Design review of a nanobody against bacterial ribosomal protein uL24

The starting design was a 121-residue nanobody (VHH) that sat across strands and loops of bacterial uL24, a protein of the large ribosomal subunit, using all three CDRs and part of its framework. Every structure and every effect on binding described here was predicted by computation, not measured.

Target sequence: MKYHIKRGDEVLVISGAEKGKRGKVLQILPAKDRAVVEGLALIKRHTKKSQEHPNGAIIEREGSIHVSNLKRVQKAAPRGKTTRETAAAE

Starting binder sequence: QVQLVESGGGLVQAGGSLRLSCAASGFTISTYNTHWYRQAPGKEREWVAAIFGGDGETHYADSVKGRFTISRDNAKNTVYLQMNSLKPEDTAVYYCNVKNYKGGKLIDDYWGQGTQVTVSA

Folding the sequences together gives this model.
């Protein structure tokens, strides 16, 4: 394994604007030493006008976080209610 | 009325193929982040694949990369999961999930009912 984290790991952000937040690693981006973490580091994307988006749209989706800002954590037991980020319904 | 309806599951022999569909109504699926998850009996729900809203960037779990393809047909407001080279370990209920964020906050998190995929040896 090239990194201390891998797809599927639960991670904690240990520095930067997302510090203290947790999420599941969706993807490792080895060319950039970054990871995509579900629900974190959301970026705005502007879509151009198209048949799909006739007026354009502003959408948010996960960007990436440098792996040096991530620490692998053990999965915690559920805390008595289900969270949406763990695939539970809201 | 918001709905997600999965379909396309079934029984298939190992090595076979299935295409799952996640048809959305009440919202425009192409502006949402769409995920497929699966859950085998007695196991935790496992993330499988994602297609991001707008740009359509895709991501896959290691266990399915190269075998599964997620795609979106905006005209039909539907996301697909093409599953090739199926293995018995792919047996699970497959769930479609869509998420929408605004201001960094999850504002919509919708789930379908699931569709059973069974892969026999």
């Amino acid at each position: 394994m090239k990194y201390h984290i891998k797809r599927g790991d639960e991670v904690l952000v240990i520095s930067g604007a997302e510090k203290g937040k947790r999420g599941k690693v969706l993807q490792i981006l080895p060319a950039k030493d970054r990871a995509v973490v579900e629900g974190l580091a959301l970026i705005k994307r502007h879509t151009k006008k198209s048949q799909e988006h006739p007026n354009g749209a502003i959408i948010e989706r996960e960007g990436s976080i440098h792996v040096s800002n991530l620490k692998r954590v053990q999965k915690a037991a559920p805390r008595g209610k289900t969270t949406r980020e763990t695939a539970a319904a809201e | 009325q918001v709905q997600l309806v999965e379909s396309g599951g079934g029984l298939v022999q190992a090595g076979g193929s299935l295409r799952l569909s996640c048809a959305a109504s009440g919202f425009t699926i192409s502006t949402y982040n769409t995920h497929w998850y699966r859950q085998a009996p007695g196991k935790e729900r496992e993330w499988v694949a994602a297609i991001f809203g707008g740009d359509g960037e895709t991501h896959y779990a290691d266990s399915v990369k190269g075998r599964f393809t997620i795609s979106r047909d905006n005209a039909k407001n539907t996301v697909y999961l093409q599953m090739n080279s199926l293995k018995p370990e792919d047996t699970a209920v497959y769930y479609c999930n869509v998420k929408n964020y605004k201001g960094g906050k999850l504002i919509d998190d919708y789930w379908g009912q699931g569709t059973q995929v069974t892969v026999s040896a």

Residues are numbered sequentially along each chain, not by an antibody scheme, and belong to the binder unless marked as the target's. CDR2 gathered around target R61: F52 lay against it and against target V36 and E62, while D55 and E57 formed salt bridges to it, with D55 also reaching target R45. From CDR1, N33 touched target R61 and T31 touched target I59. In CDR3, K99 paired with target E38, Y101 rested on target G39, L42 and E60 and hydrogen-bonded to target E62, and G103 and G104 made backbone hydrogen bonds with target E60. Y37, W47, H59 and D62 met target E38, L26, Q27 and R7, respectively. This design was the first reference, the running best from which each mutant was made and against which it was judged.

The first mutant, F52→M in CDR2, had lower predicted affinity. The phenyl ring had covered target V36, R61 and E62, and with methionine the binder could not be placed reliably. A flexible chain may have supported this pose less well than a broad, rigid ring. F52 stayed.

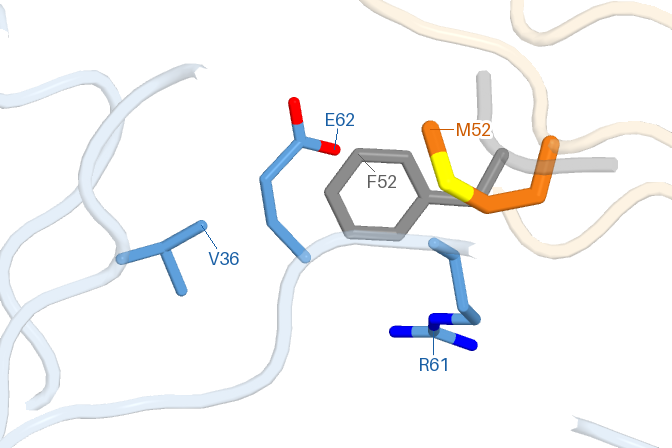
F52→M beside target V36, R61 and E62, with the old side chain in gray, the new one in orange and target residues in blue. These views use one predicted model apiece and draw its polar contacts as dashes; a bond that most other predictions lack is treated as absent in the text.

Swapping G54→Y in CDR2 together with G103→H in CDR3 underperformed in silico. G54 had only grazed target T47 and I59, while G103 had made a backbone hydrogen bond with target E60. No dependable pose emerged. Either ring could have crowded the interface or changed a loop shape that glycine allowed, but their effects could not be separated.

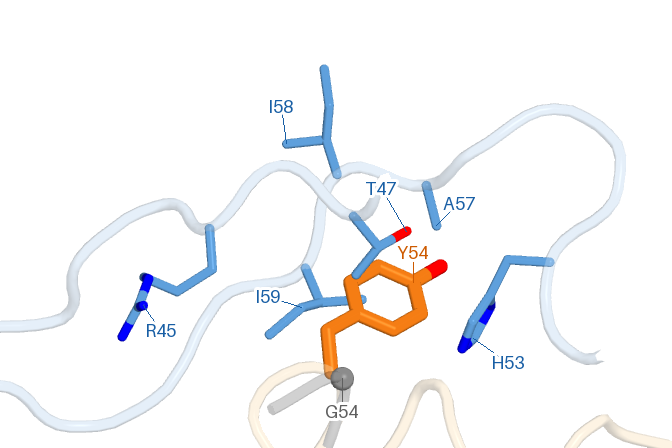
G54→Y laid onto the earlier design's pose, with target R45, T47, H53, A57, I58 and I59.

With G54→E in CDR2 and Y101→F in CDR3, the modelled interface deteriorated. Phenylalanine lacks the hydroxyl that presumably linked Y101 to target E62, and glutamate put a charge where glycine had skimmed target T47 and I59. Both were plausible costs, though the mutant's placement was too uncertain to confirm either.

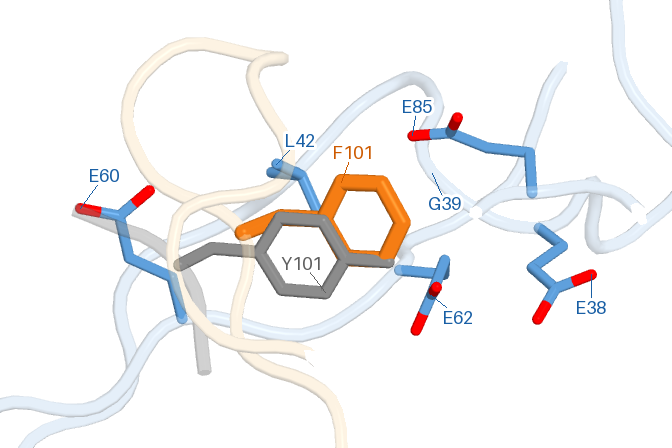
Y101→F laid onto the earlier design's pose, with target E38, G39, L42, E60, E62 and E85.

The pairing of S30→L in CDR1 with K99→N in CDR3 lowered predicted affinity. S30 had made no consistent contact, whereas K99 had formed a salt bridge with target E38 that a short, neutral asparagine cannot reproduce. The lost charge was the more obvious suspect, but the swaps were not tested apart and the complex did not settle.

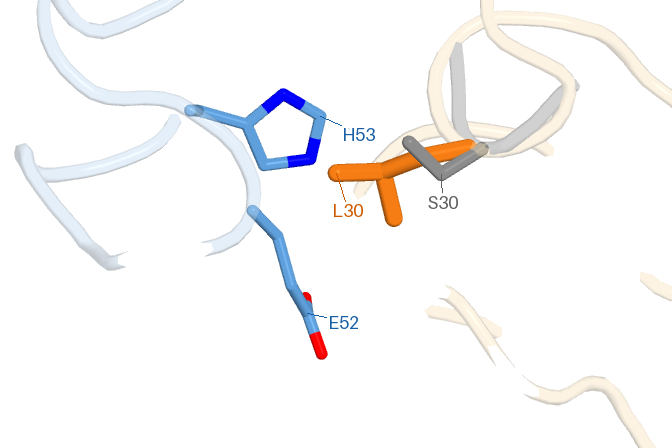
S30→L laid onto the earlier design's pose, near target E52 and H53.

N33→D in CDR1 underperformed the reference in silico. N33 had leaned on target R61, so an acid might have seemed a natural partner, yet no reliable pose was found. That arginine is flanked by target E60 and E62, which may have repelled the added negative charge. The starting design remained the reference.

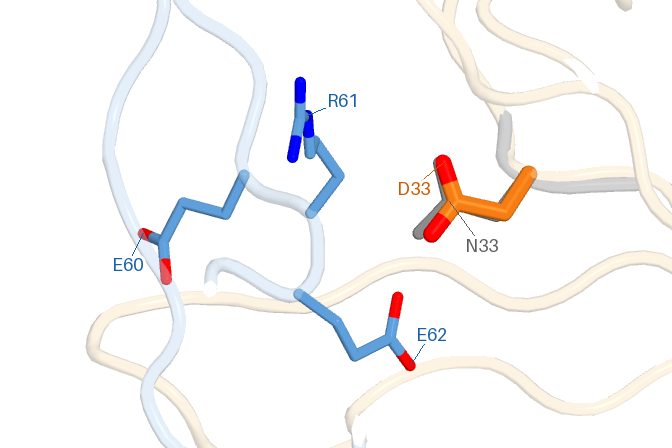
N33→D laid onto the earlier design's pose, with target E60, R61 and E62.

For H59→R in CDR2 with K105→R in CDR3, predicted affinity was higher. H59 had rested on target Q27; the longer arginine hydrogen-bonded to the backbone of target E62, despite lying near the like charge of target R61. K105 had brushed target L42, and R105 found no regular partner. The pose shifted: S30 gained a hydrogen bond to target E52, E46 gained a salt bridge with target R7, and T31 moved from target I59 to target H53. Packing was lost between N33 and target R61 and between F52 and target E62. The contacts pointed toward R59, although this mutant could not divide the credit. Both swaps entered the reference.

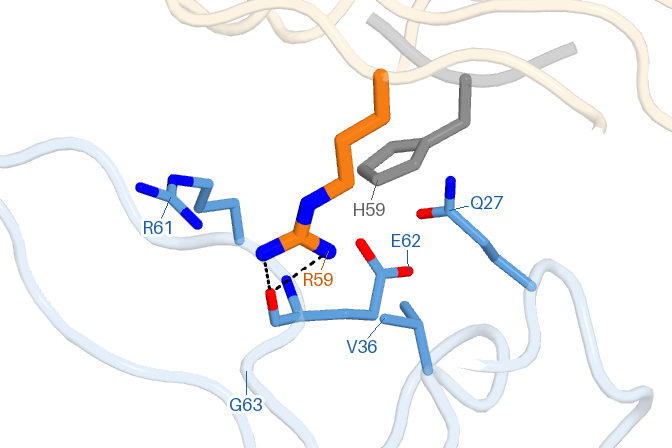
H59→R with target Q27, V36, R61, E62 and G63.

Y32→K in CDR1 outperformed the new reference in silico and was carried forward. Neither tyrosine nor lysine made steady contact with the target, so the contacts did not explain the gain. An effect on loop shape or overall charge was possible.

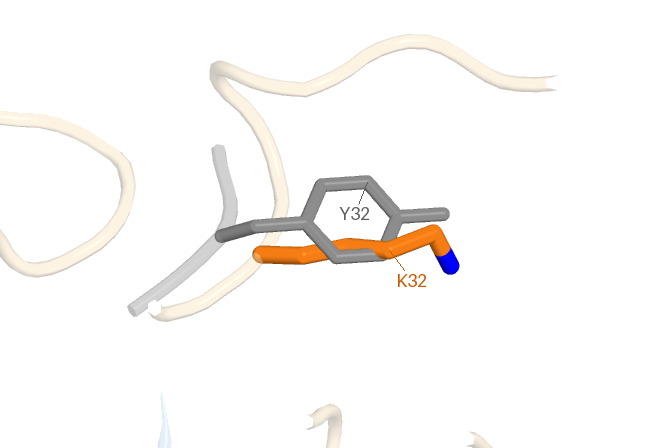
Y32→K, with no target residue close enough to be drawn.

Combining the CDR2 reversion R59→H with Y101→F in CDR3 gave much lower predicted affinity. In the reference, R59 lay near target R61, and Y101 hydrogen-bonded to target E62 and the backbone of target G39 while lying against target G39, L42 and E60. The mutant had no trustworthy pose. Losing the tyrosine hydroxyl, the arginine's reach, or both could have been responsible.

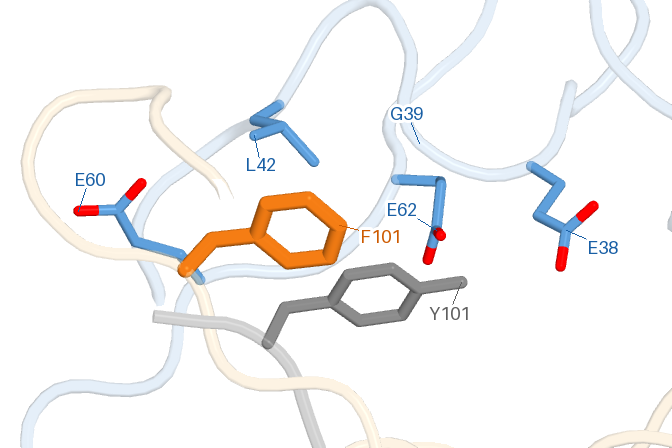
Y101→F with target E38, G39, L42, E60 and E62.

After the single swap G104→Y in CDR3, the modelled interface deteriorated sharply. G104 had made a backbone hydrogen bond with target E60, and the tyrosine mutant could not be positioned with confidence. A bulky ring probably disturbed the turn or the close approach that this bond required.

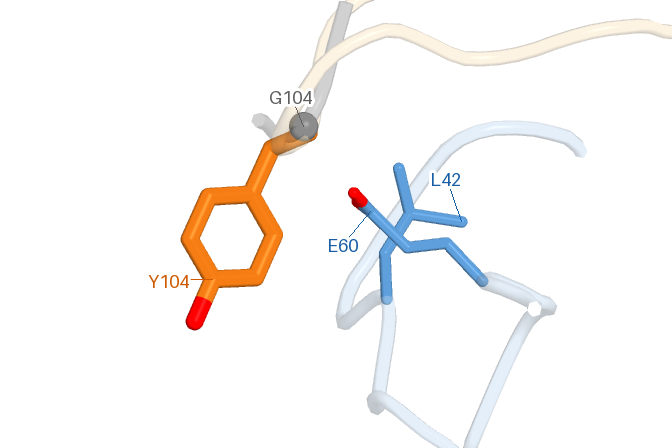
G104→Y laid onto the earlier design's pose, with target L42 and E60.

The mutant carrying T31→I in CDR1 and G104→Q in CDR3 underperformed in silico. Isoleucine lay against target H53 as threonine had. Glutamine kept the backbone bond with target E60 and added packing against target L42, and D55 regained a salt bridge with target R45. These apparently favorable contacts did not account for the result, and neither swap was kept.

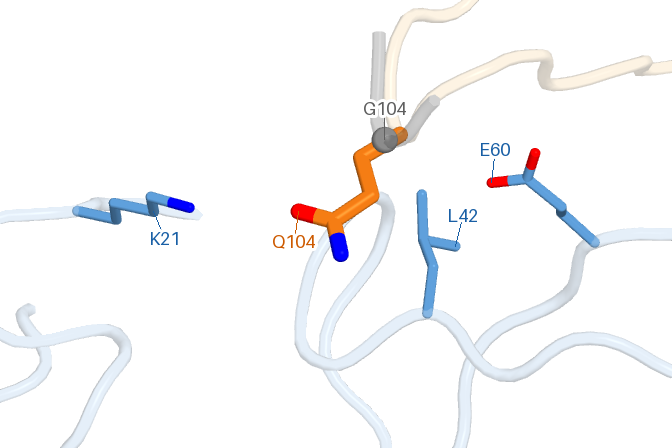
G104→Q with target K21, L42 and E60.

F52→M in CDR2 was tried again, now alongside K32, R59 and R105, and the modelled interface improved. By this stage the ring touched only target R61, a contact that methionine preserved. G53 gained a backbone hydrogen bond to that arginine, and D55 recovered a salt bridge with it. The same swap had been unfavorable when the ring also covered target V36 and E62. With those contacts already gone, a slimmer chain may have cost little and let CDR2 close around the arginine. M52 joined the reference.

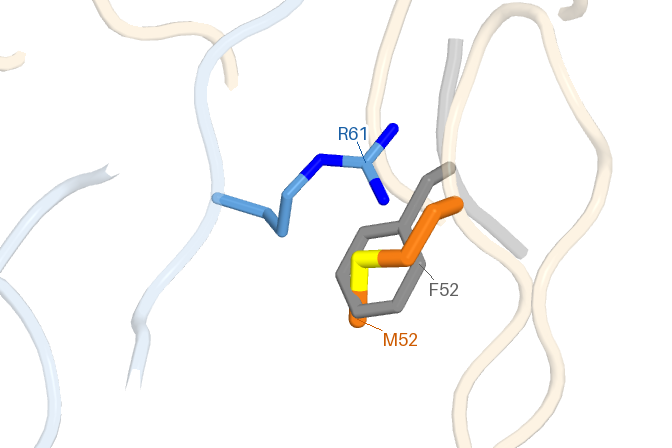
F52→M beside target R61.

Two CDR2 swaps, E57→A and R59→H, together lowered predicted affinity by a wide margin. Alanine gave up the salt bridge with target R61 and found nothing in its place. Histidine lost the bond to the backbone of target E62 and, in a different pose, lay against target L26 and hydrogen-bonded to its backbone. This suggested that one or both of the replaced residues had helped set the binder's orientation.

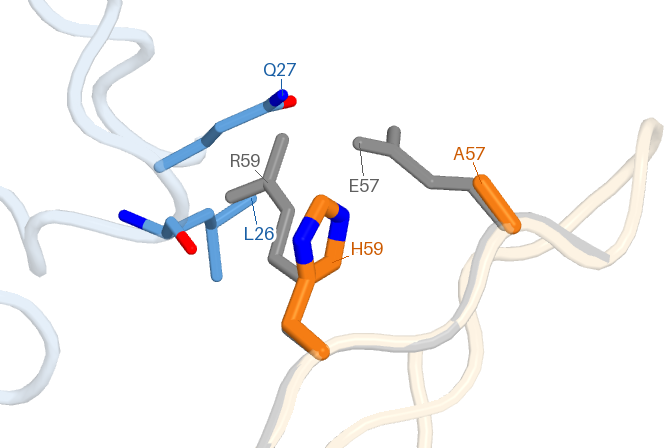
R59→H and E57→A, with the old binder laid onto the new pose beside target L26 and Q27.

R59→H in CDR2 with G103→N in CDR3 underperformed heavily in silico. The swaps altered two hydrogen-bonding sites along one target strand, R59 at target E62 and G103 at target E60, and no convincing pose remained. Every mutant that restored H59 had fared much worse, which implicated the loss of arginine, but each had also carried a second swap.

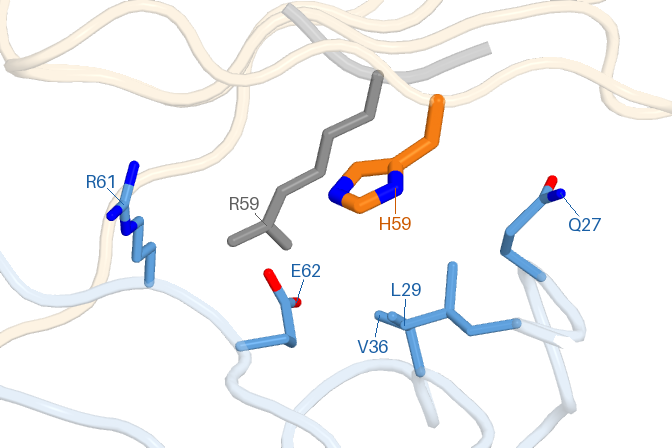
R59→H with target Q27, L29, V36, R61 and E62.

With K99→R in CDR3, predicted affinity was far lower. Lysine had both packed against target E38 and formed a salt bridge with it. Arginine kept the charge, yet the binder's position became uncertain. The site appeared to depend on shape as well, perhaps having room for lysine's compact tip but not for a broad guanidinium group.

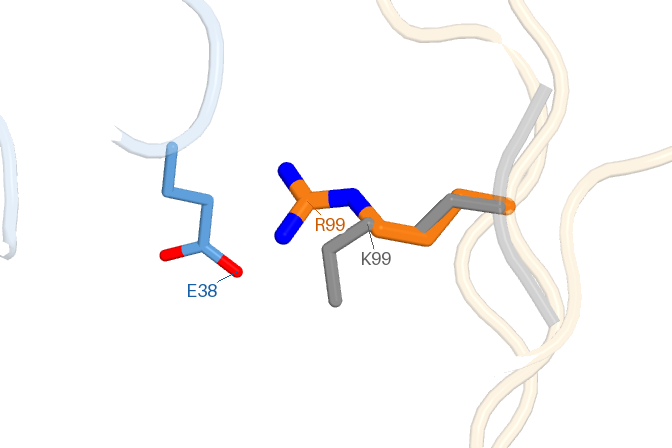
K99→R laid onto the earlier design's pose, beside target E38.

S30→D in CDR1 left predicted affinity essentially unchanged. Serine had made only glancing contact with target H53. Aspartate sat near the like charge of target E52, while T31 picked up packing against target I59. These effects may have offset each other, or both may have mattered little at the rim of the interface. The reference kept S30.

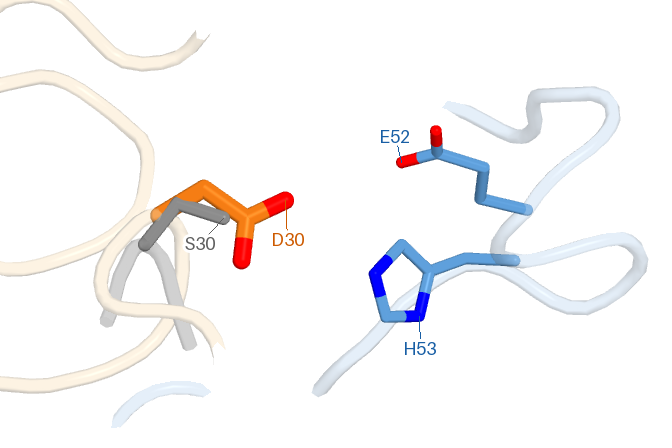
S30→D near target E52 and H53.

When G53→S was made in CDR2, the modelled interface deteriorated severely. Glycine had supplied a backbone hydrogen bond to target R61, and with serine no credible complex formed. Even a small side chain may have obstructed the approach or disfavored the backbone angles needed there.

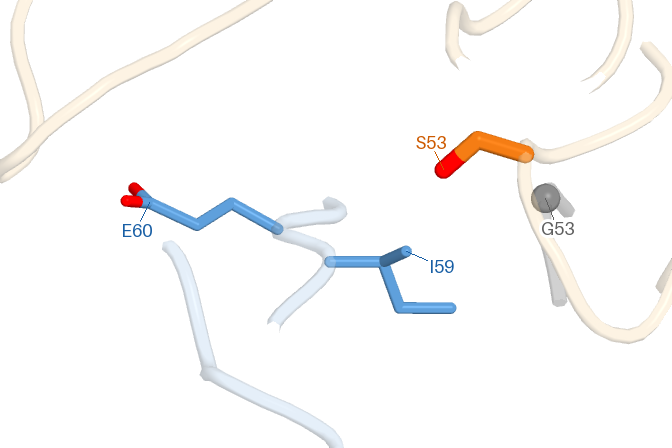
G53→S with target I59 and E60.

G53→A, at the same position, also fell far below the reference in predicted affinity. Again there was no reliable pose in which to look for the bond to target R61. Since alanine adds only a methyl group, serine's polarity was unlikely to have been the problem, and the loop seemed to need glycine itself.

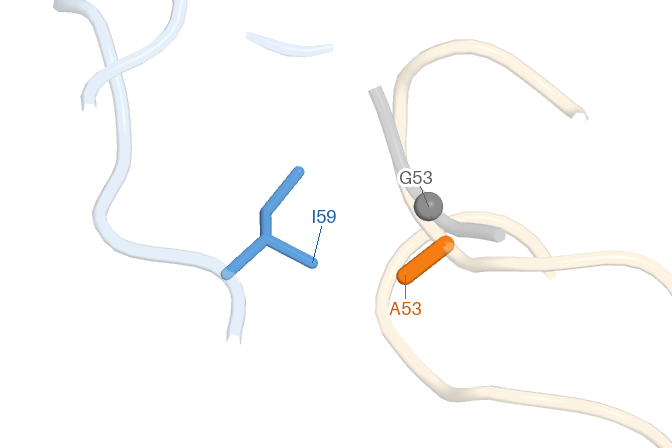
G53→A beside target I59.

The neighboring CDR2 swap G54→F greatly underperformed in silico. Glycine had lightly touched target T47, H53 and I59, whereas phenylalanine packed against all of these and target A57. The added packing did not explain the loss. One possibility, consistent with the earlier mutants carrying tyrosine or glutamate here, was that replacing glycine strained the turn.

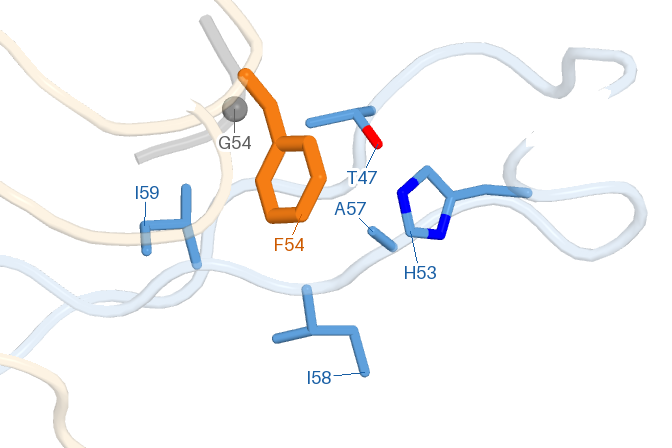
G54→F with target T47, H53, A57, I58 and I59.

T31→I alone, in CDR1, performed about the same as the reference in silico and was not kept. Both branched side chains rested on target H53, so the threonine hydroxyl seemed dispensable. This made G104→Q the likelier cause of the earlier double mutant's decline, although the reference had changed in between.

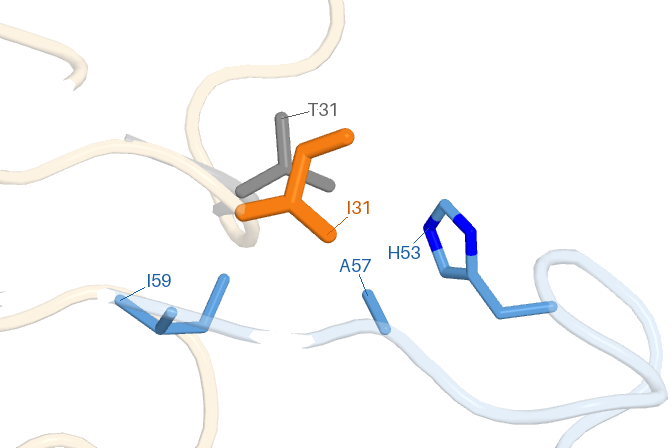
T31→I with target H53, A57 and I59.

The best design overall carried Y32→K, F52→M, H59→R and K105→R. It far outperformed the starting design in silico, and its interface was predicted with moderate confidence.

Final binder sequence: QVQLVESGGGLVQAGGSLRLSCAASGFTISTKNTHWYRQAPGKEREWVAAIMGGDGETRYADSVKGRFTISRDNAKNTVYLQMNSLKPEDTAVYYCNVKNYKGGRLIDDYWGQGTQVTVSA

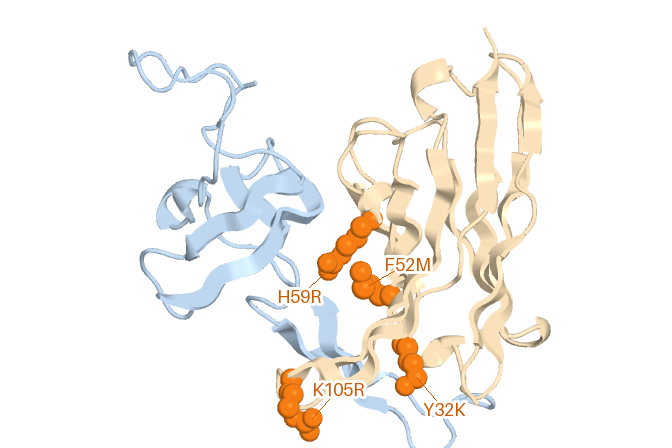
The whole final complex, with the target in pale blue, the binder in pale orange and the side chains that differ from the start as orange spheres.

Taken together, the predictions favored a binder that held the target's E60–E62 strand with both CDR2 and CDR3. Around target R61, they favored acids at 55 and 57, glycine at 53 for its backbone bond, and a hydrophobic side chain at 52, with phenylalanine preferred in the starting pose and methionine in the shifted one. Arginine at 59 reached the backbone of target E62, and tyrosine at 101 combined packing on target G39, L42 and E60 with hydrogen bonding, though neither position was tested alone. Target E38 was best matched by lysine at 99. Framework residues Y37, E46 and W47 added contacts with target E38, R7 and L26, respectively, but were never varied.

Positions 30 and 31 tolerated aspartate and isoleucine without benefit, and lysine was preferred at 32 for no reason visible in the contacts. The predictions argued against an aspartate at 33, an arginine at 99, and giving up E57 and R59 together. Most consistently, they favored keeping the glycines at 53, 54, 103 and 104: every mutant that replaced one, alone or with another swap, had lower predicted affinity, even when the new side chain added contacts.